Mutating a nanobody against a CRM domain protein

A lysine on one helix of the target lay against three aromatic side chains of the starting nanobody. The target was a CRM domain-containing protein from Methanosarcinaceae, and the site stretched from that helix across a strand to the amino terminus. All structures here were computed, and every verdict on binding came from those models rather than from measurement.

Target sequence: MDKVKLYTLKKESVNLTPLLSVGKNGMADSVIEELKKQLKVKKLVKVRIHKNSGESDDMKQAATELAEKCNAQVVDVRGRTVTLYKQ

Starting nanobody: EVQLVESGGGLVQPGRSLTLSCAASGFTSRYYPMGWYRQAPGKQRELVALIYTGGINYADSVKGRFTISRDNAKNSIYLQMNSLRPEDTALYYCAKTKEFPLFSYDPDDFYWGQGTQVTVSS

Folding the sequences together gives this model.
Amino acid sequence: MDKVKLYTLKKESVNLTPLLSVGKNGMADSVIEELKKQLKVKKLVKVRIHKNSGESDDMKQAATELAEKCNAQVVDVRGRTVTLYKQ
Amino acid sequence: EVQLVESGGGLVQPGRSLTLSCAASGFTSRYYPMGWYRQAPGKQRELVALIYTGGINYADSVKGRFTISRDNAKNSIYLQMNSLRPEDTALYYCAKTKEFPLFSYDPDDFYWGQGTQVTVSS
């Protein structure tokens, strides 16, 4: 994915409603599998990440971990939301 | 300060293997697309391999012969180069995108190491 496509996806991300929320203790297998399913269908998915980990949440770290588990790319991080893209 | 230090280059015969390493400091490697580019004399710098959370991209000319990997504990990336050919001769650069999130193949969007020379010659 090149820089122009990434910028376009970031613009589209602004208007997305979070499809899922990730709760305390992060990224249970069932949540990750549902996210993978949604990414396969929708390609671009926004996720809310709740602050329940018991440690200070670095959104860069959380977004990266989620992206790794889903084999997807981070397009945008805004507040407590992460937008993921899967080709 | 972002630093990328390449090592492992050398002179080898065609058909042999080398492993390149890139030690990263000043940032967490895991968060960024990182990869290898190469530049032969008189040619433009070209992508060899890029690793990111969505997968790995290889240049067509190296698919099946080269393997990029990342070790998050060592904050490093590697390039295993097998079945080396004379046309693989180049200065190999480690690359890291300038910001998070950013995905790009544009050389202007990367920080670069100093490069390590790979020479494949009979």

Residues are numbered sequentially along each chain, not by an antibody scheme. The lysine was target Lys60, and its partners were binder Tyr31 and Tyr32 in CDR1 and Phe100 in CDR3. Nearby, binder Arg30 formed a salt bridge with target Glu68. CDR2 lay where the helix led into the strand, and CDR3 reached as far as target Met1 and Lys3. Each step mutated the best design so far, called the working design.

Step 1 combined Phe103Arg and Asp108Glu in CDR3. With the starting design as the baseline, the pair raised predicted affinity. Phe103 had rested against target Met1 and Gln73, whereas the arginine only grazed target Leu6 and Lys10. Position 108 made no lasting contact in either form. Elsewhere, binder Phe100 gained target Ala63 and Val74, and binder Tyr32 traded its hydrogen bond to Lys60 for packing. Binder Arg30 stopped packing against Glu68, and binder Thr53 lost a hydrogen bond to the target's Ala72 backbone. Neither mutation could be credited alone, and both were carried forward.

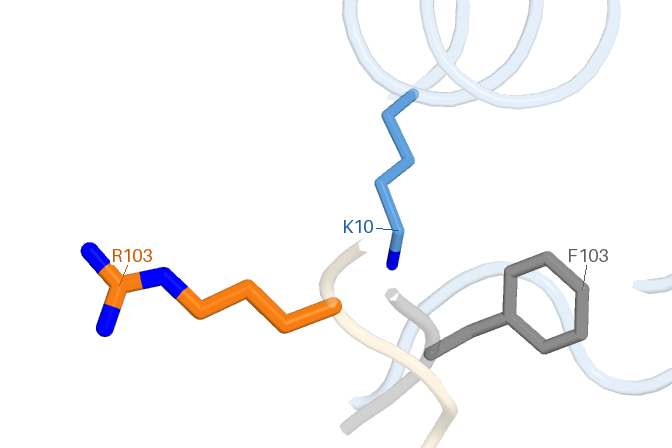
Phe103Arg near target Lys10, with the old binder laid onto the new pose, the old side chain gray, the new one orange and the target's residues blue. In every panel, a dashed line is a polar contact in that particular model; the text follows the consensus of the predictions, so the two can differ.

Step 2 concerned Tyr32His in CDR1. Relative to the working design, predicted affinity was greatly lowered. The tyrosine had lain against target Lys60, and the variant could not be placed reliably on the target. A smaller, more polar ring may have covered the lysine's hydrocarbon stem less well. Tyr32 stayed.

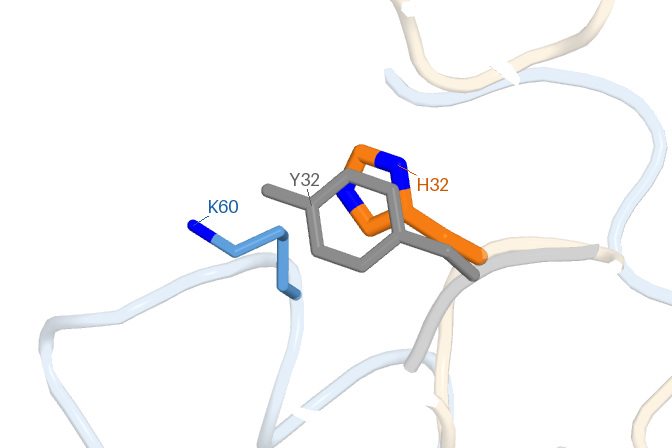
Tyr32His beside target Lys60, with the variant laid onto the earlier pose.

With Gly54His in CDR2 and Phe100Met in CDR3, modelled binding worsened sharply in step 3. Gly54 had brushed target Ala72 and Gln73, while Phe100 had sat among target Lys60, Ala63, Val74 and Val77. No dependable complex emerged. Histidine might have crowded the loop, or flexible methionine might have filled the patch less well than a flat ring. Both were dropped.

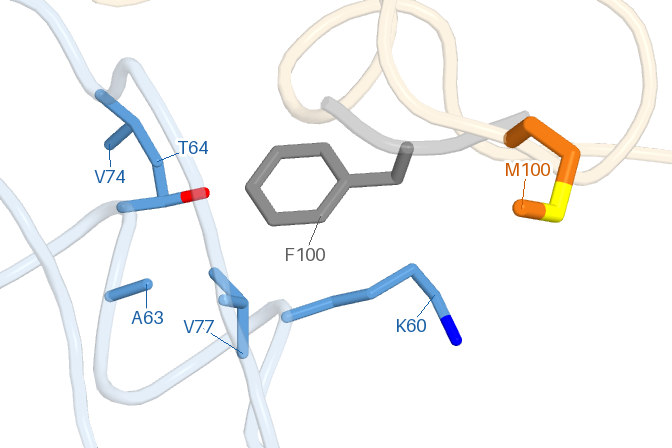
Phe100Met on the earlier pose, among target Lys60, Ala63, Thr64, Val74 and Val77.

The prediction for step 4, Tyr105Pro in CDR3, was a steep decline in affinity from the working design. The tyrosine had hydrogen-bonded to the backbone of target Met1 and packed against target Asp2, Lys3 and Leu6. The variant's position was uncertain. Proline lacks the reach and the hydroxyl of tyrosine and also restricts the backbone, so it probably gave up this hold on the amino terminus. Tyr105 was retained.

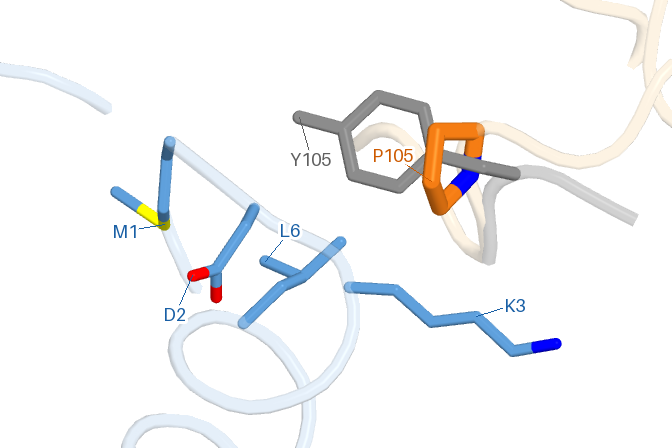
Tyr105Pro with target Met1, Asp2, Lys3 and Leu6.

In step 5, Thr53Arg in CDR2 and Ser104Asn in CDR3 produced much looser predicted binding than the working design. Thr53 had fitted against target Ala67 and Glu68, and Ser104 had just reached target Leu6. An arginine near a glutamate might look attractive, but the model found no convincing arrangement. The long side chain may not have fitted, although the asparagine could also have been responsible. Neither was kept.

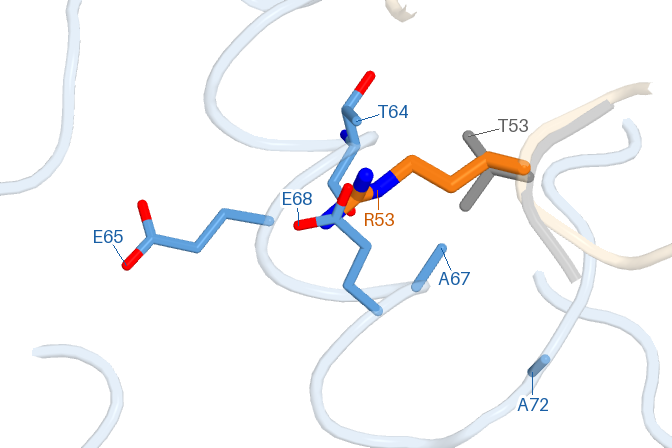
Thr53Arg on the earlier pose, with target Thr64, Glu65, Ala67, Glu68 and Ala72.

Step 6 introduced Phe100Tyr and Arg103Tyr, which greatly lowered predicted affinity from the baseline of the working design. Phe100 had occupied a largely nonpolar patch, Arg103 had made only glancing contacts, and the variant had no trustworthy placement. An added hydroxyl could have been costly to bury near target Ala63 and Val77, but its effect was not separated from that at binder position 103. The pair was discarded.

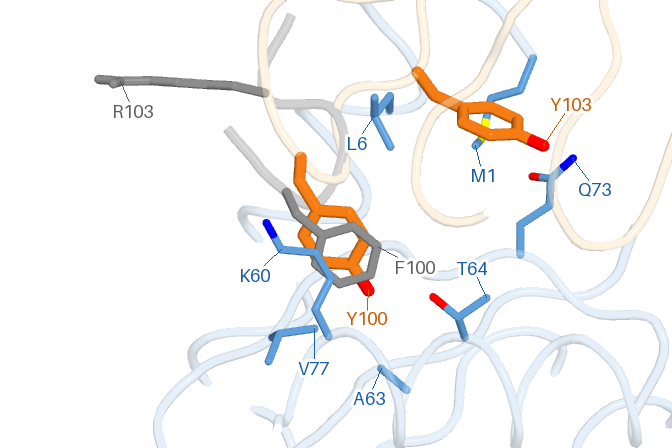
Phe100Tyr and Arg103Tyr with target Met1, Leu6, Lys60, Ala63, Thr64, Gln73 and Val77.

Step 7 paired Tyr32Ala with Ser104Tyr. Relative to the working design, computed affinity was much reduced. No reliable complex showed the new contacts, but alanine removed the ring that had lain against target Lys60, and tyrosine added bulk near target Leu6. The ring's loss was a plausible cause, given step 2, though not a proven one. Both were set aside.

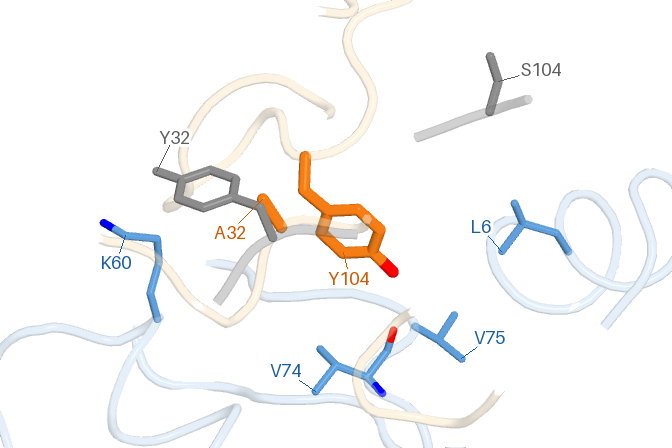
Ser104Tyr and Tyr32Ala on the earlier pose, with target Leu6, Lys60, Val74 and Val75.

Predicted binding with Thr53Val, in step 8, held about level. Valine has nearly the shape of threonine, and it met the same target residues, Ala67 and Glu68. Binder Tyr32 also regained its hydrogen bond to Lys60, to no evident benefit. The threonine hydroxyl thus seemed dispensable, but the working design was left unchanged.

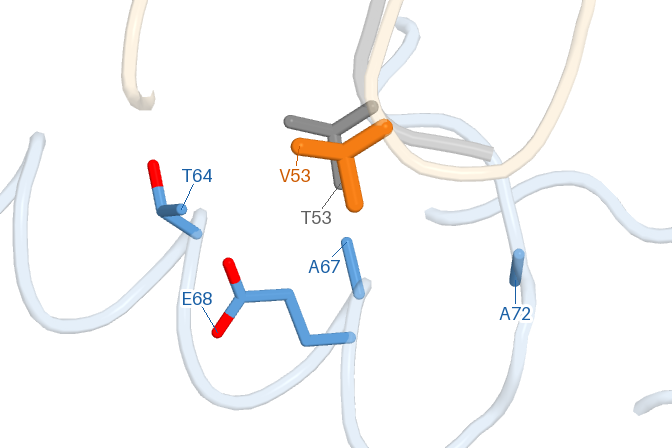
Thr53Val with target Thr64, Ala67, Glu68 and Ala72.

For step 9, Arg30Asn in CDR1, the verdict was a large decline in predicted affinity. The arginine had lain along target Thr64 and paired with the charge of target Glu68. Asparagine is short and neutral, so it presumably could replace neither interaction, and the variant found no well-defined position. Arg30 remained.

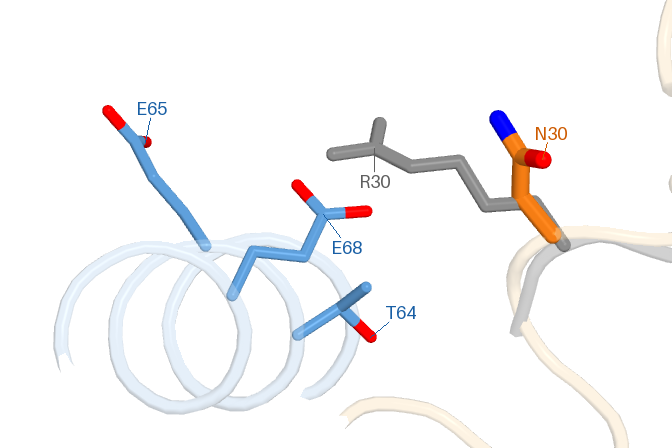
Arg30Asn with target Thr64, Glu65 and Glu68.

Tyr31Asp in CDR1, compared with the working design in step 10, produced far looser modelled binding. The tyrosine had spread over Lys60, Gln61 and Thr64 on the target helix, and the aspartate variant could not be placed with confidence. A small carboxylate, costly to strip of water, was probably a poor substitute for a broad ring. It was not adopted.

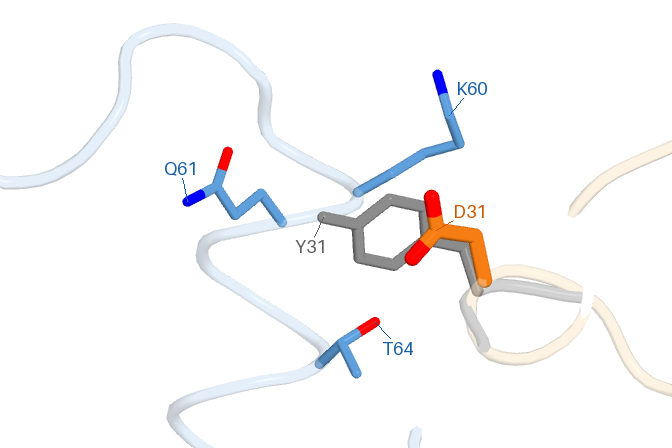
Tyr31Asp on the earlier pose, with target Lys60, Gln61 and Thr64.

With the working design as the baseline, Pro101Phe in CDR3 raised predicted affinity in step 11. Both side chains met Val74, Asp76 and Val77 of the target strand, while neighbouring binder Phe100 left Val74 and gained target Met59. The larger ring may have covered the valines more fully and let Phe100 settle toward the helix. Phe101 joined the working design.

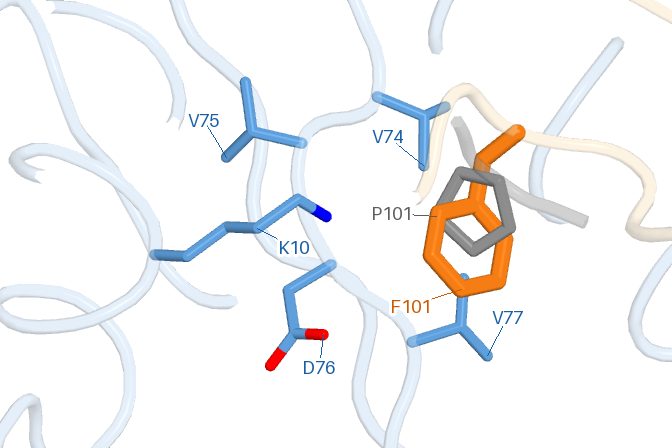
Pro101Phe with target Lys10, Val74, Val75, Asp76 and Val77.

Step 12 turned to Tyr52Leu in CDR2. Relative to the working design, expected affinity was sharply lowered. The tyrosine had packed against target Gln73 and hydrogen-bonded to the backbone of target Met1. Leucine lost that bond and only skimmed Gln73, and binder Thr53 lost its contact with target Glu68. CDR2 appeared to have loosened without gaining anything in return, and the mutation was dropped.

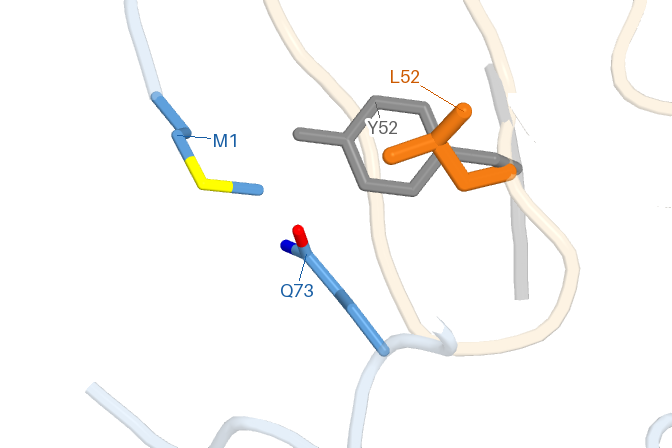
Tyr52Leu with target Met1 and Gln73.

Modelled binding with Arg30Asn and Tyr32Ser worsened greatly in step 13. Neither new residue kept a steady contact, so the salt bridge to target Glu68 and their packing against target Thr64 and Lys60 disappeared. The binder shifted, its Tyr31 leaving target Lys60 and Gln61 and its Phe100 leaving target Met59. Arg30Asn had already been damaging alone, so the serine's share was unknown. Neither was carried forward.

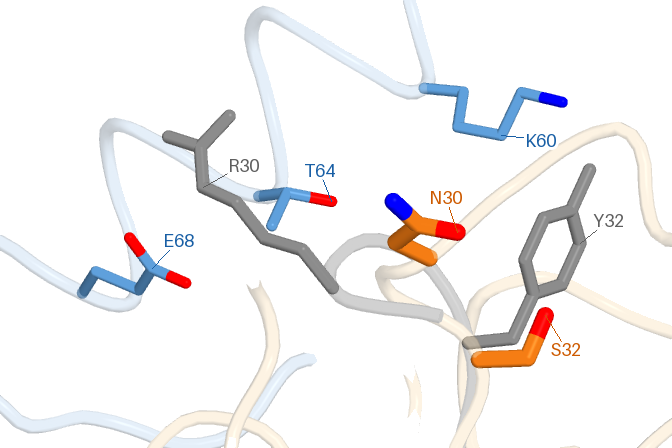
Arg30Asn and Tyr32Ser with target Lys60, Thr64 and Glu68.

The result for step 14, Tyr52Arg with Asn57Tyr in CDR2, was a large decline in computed affinity. Both original residues had hydrogen-bonded to the backbone of target Met1, and the variant gave no credible complex. Disturbing both at once may have released the target's amino terminus, though either mutation might have sufficed. The working design stood.

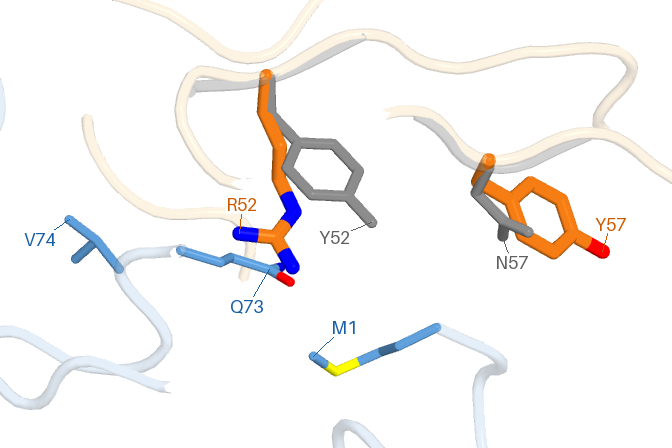
Tyr52Arg and Asn57Tyr on the earlier pose, with target Met1, Gln73 and Val74.

In step 15, Tyr52Pro produced tighter predicted binding than the working design. Proline kept the packing against target Gln73 but lost the hydrogen bond to target Met1, and binder Thr53 left target Ala67 and Glu68. These contacts did not explain the gain. Proline may have favored a useful loop shape that leucine did not, and because both lacked the Met1 bond, its loss alone could not account for step 12. Pro52 was carried forward.

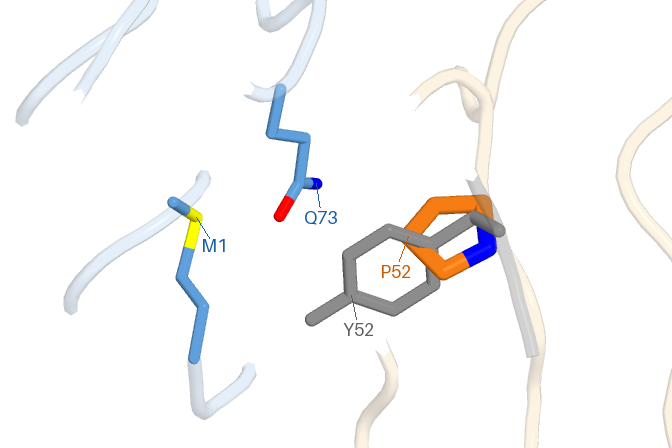
Tyr52Pro with target Met1 and Gln73.

Against the baseline of the working design, Phe100Asn with Arg103Tyr greatly lowered predicted affinity in step 16. Phe100 had been lodged among target Met59, Lys60, Ala63 and Val77, while Arg103 had only brushed target Leu6 and Lys10. The variant's placement was unresolved. A polar amide seemed ill suited to the patch, but Arg103Tyr clouded the comparison, as in step 6. Both were rejected.

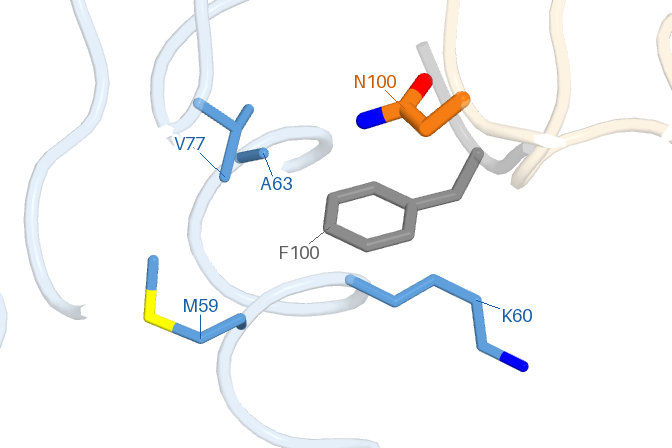
Phe100Asn on the earlier pose, with target Met59, Lys60, Ala63 and Val77.

Step 17 brought Ser104Phe. Relative to the working design, predicted affinity was neither clearly raised nor lowered. Serine had lightly touched target Leu6, and the ring added only equally faint contacts with target Tyr7 and Lys10. This position apparently had room for bulk but drew little from it. Ser104 stayed.

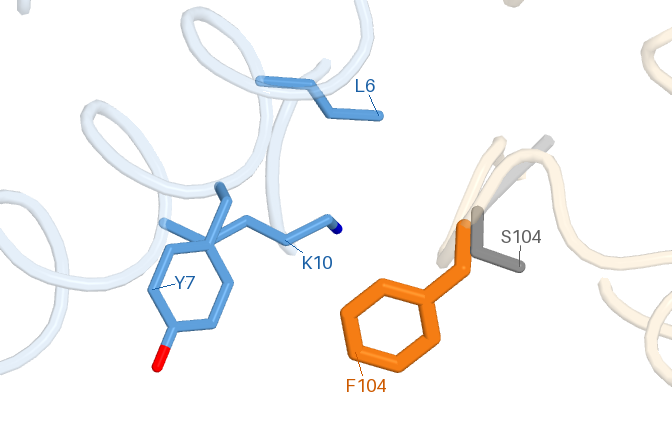
Ser104Phe with target Leu6, Tyr7 and Lys10.

With Tyr31Phe in CDR1 and Thr97Gly in CDR3, predicted binding improved in step 18. Phenylalanine covered target Lys60, Gln61 and Thr64 just as tyrosine had, suggesting that the hydroxyl was unnecessary. Binder position 97 had no stable contact before or after, although glycine could have altered the loop's flexibility. The contacts did not reveal which mutation helped, and both were kept.

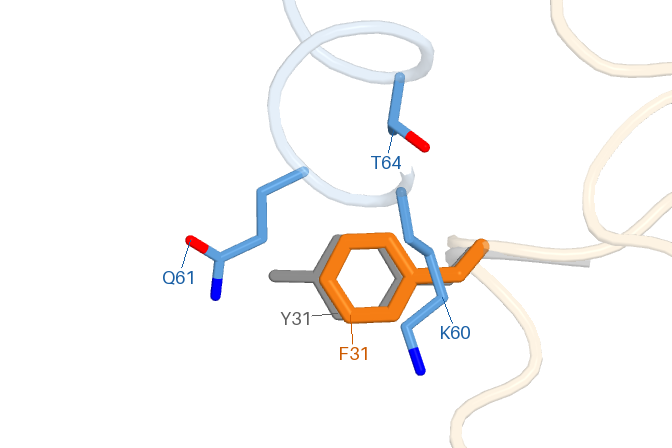
Tyr31Phe with target Lys60, Gln61 and Thr64.

The prediction for step 19, Phe100His, was a steep decline in affinity from the working design. Phenylalanine had packed against target Met59, Lys60, Ala63 and Val77, and the histidine variant could not be positioned reliably. Here binder position 100 changed alone, so the loss was its own. A smaller, polar ring seemed insufficient for this patch, and Phe100 was retained.

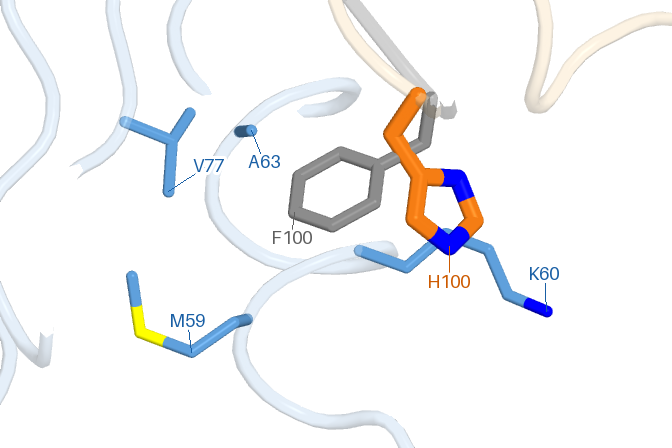
Phe100His on the earlier pose, with target Met59, Lys60, Ala63 and Val77.

The best design was therefore that of step 18, carrying Tyr31Phe, Tyr52Pro, Thr97Gly, Pro101Phe, Phe103Arg and Asp108Glu. It was predicted to bind far better than the starting nanobody, and its interface was modelled with confidence.

Final nanobody: EVQLVESGGGLVQPGRSLTLSCAASGFTSRFYPMGWYRQAPGKQRELVALIPTGGINYADSVKGRFTISRDNAKNSIYLQMNSLRPEDTALYYCAKGKEFFLRSYDPEDFYWGQGTQVTVSS

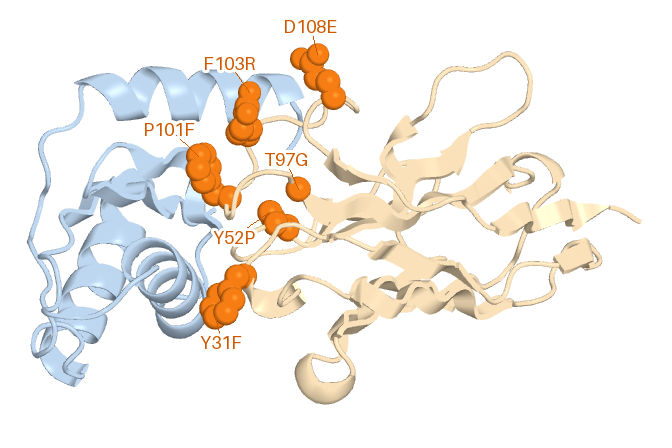
The final complex, with the target pale blue, the binder pale orange and the side chains that differ from the start shown as orange spheres.

The predictions favored a binder that laid aromatic rings across the target's helix and strand. Binder position 100 did best with phenylalanine against target Met59, Lys60, Ala63 and Val77, and position 101 preferred phenylalanine to proline over the strand valines. In CDR1, they favored arginine at 30 for the salt bridge to target Glu68, an aromatic ring at 31, and tyrosine at 32 beside target Lys60. In CDR2, proline did best at 52, and either threonine or valine served at 53 before that proline arrived. In the final model, binder Thr53 lay against target Val74 and shared a backbone hydrogen bond with it. The target's amino-terminal region was held by binder Tyr105, supported by binder Asn57 and Leu102 and by a salt bridge from binder Asp106 to target Lys3.

The predictions argued against asparagine at binder position 30, aspartate at 31, histidine at 32 or 100, leucine at 52 and proline at 105, each costly by itself. Other replacements at 100, and larger residues at 53, 54 and 57, fared badly in pairs and so were less certain warnings. Extra bulk at the rim, at position 104, brought no predicted gain.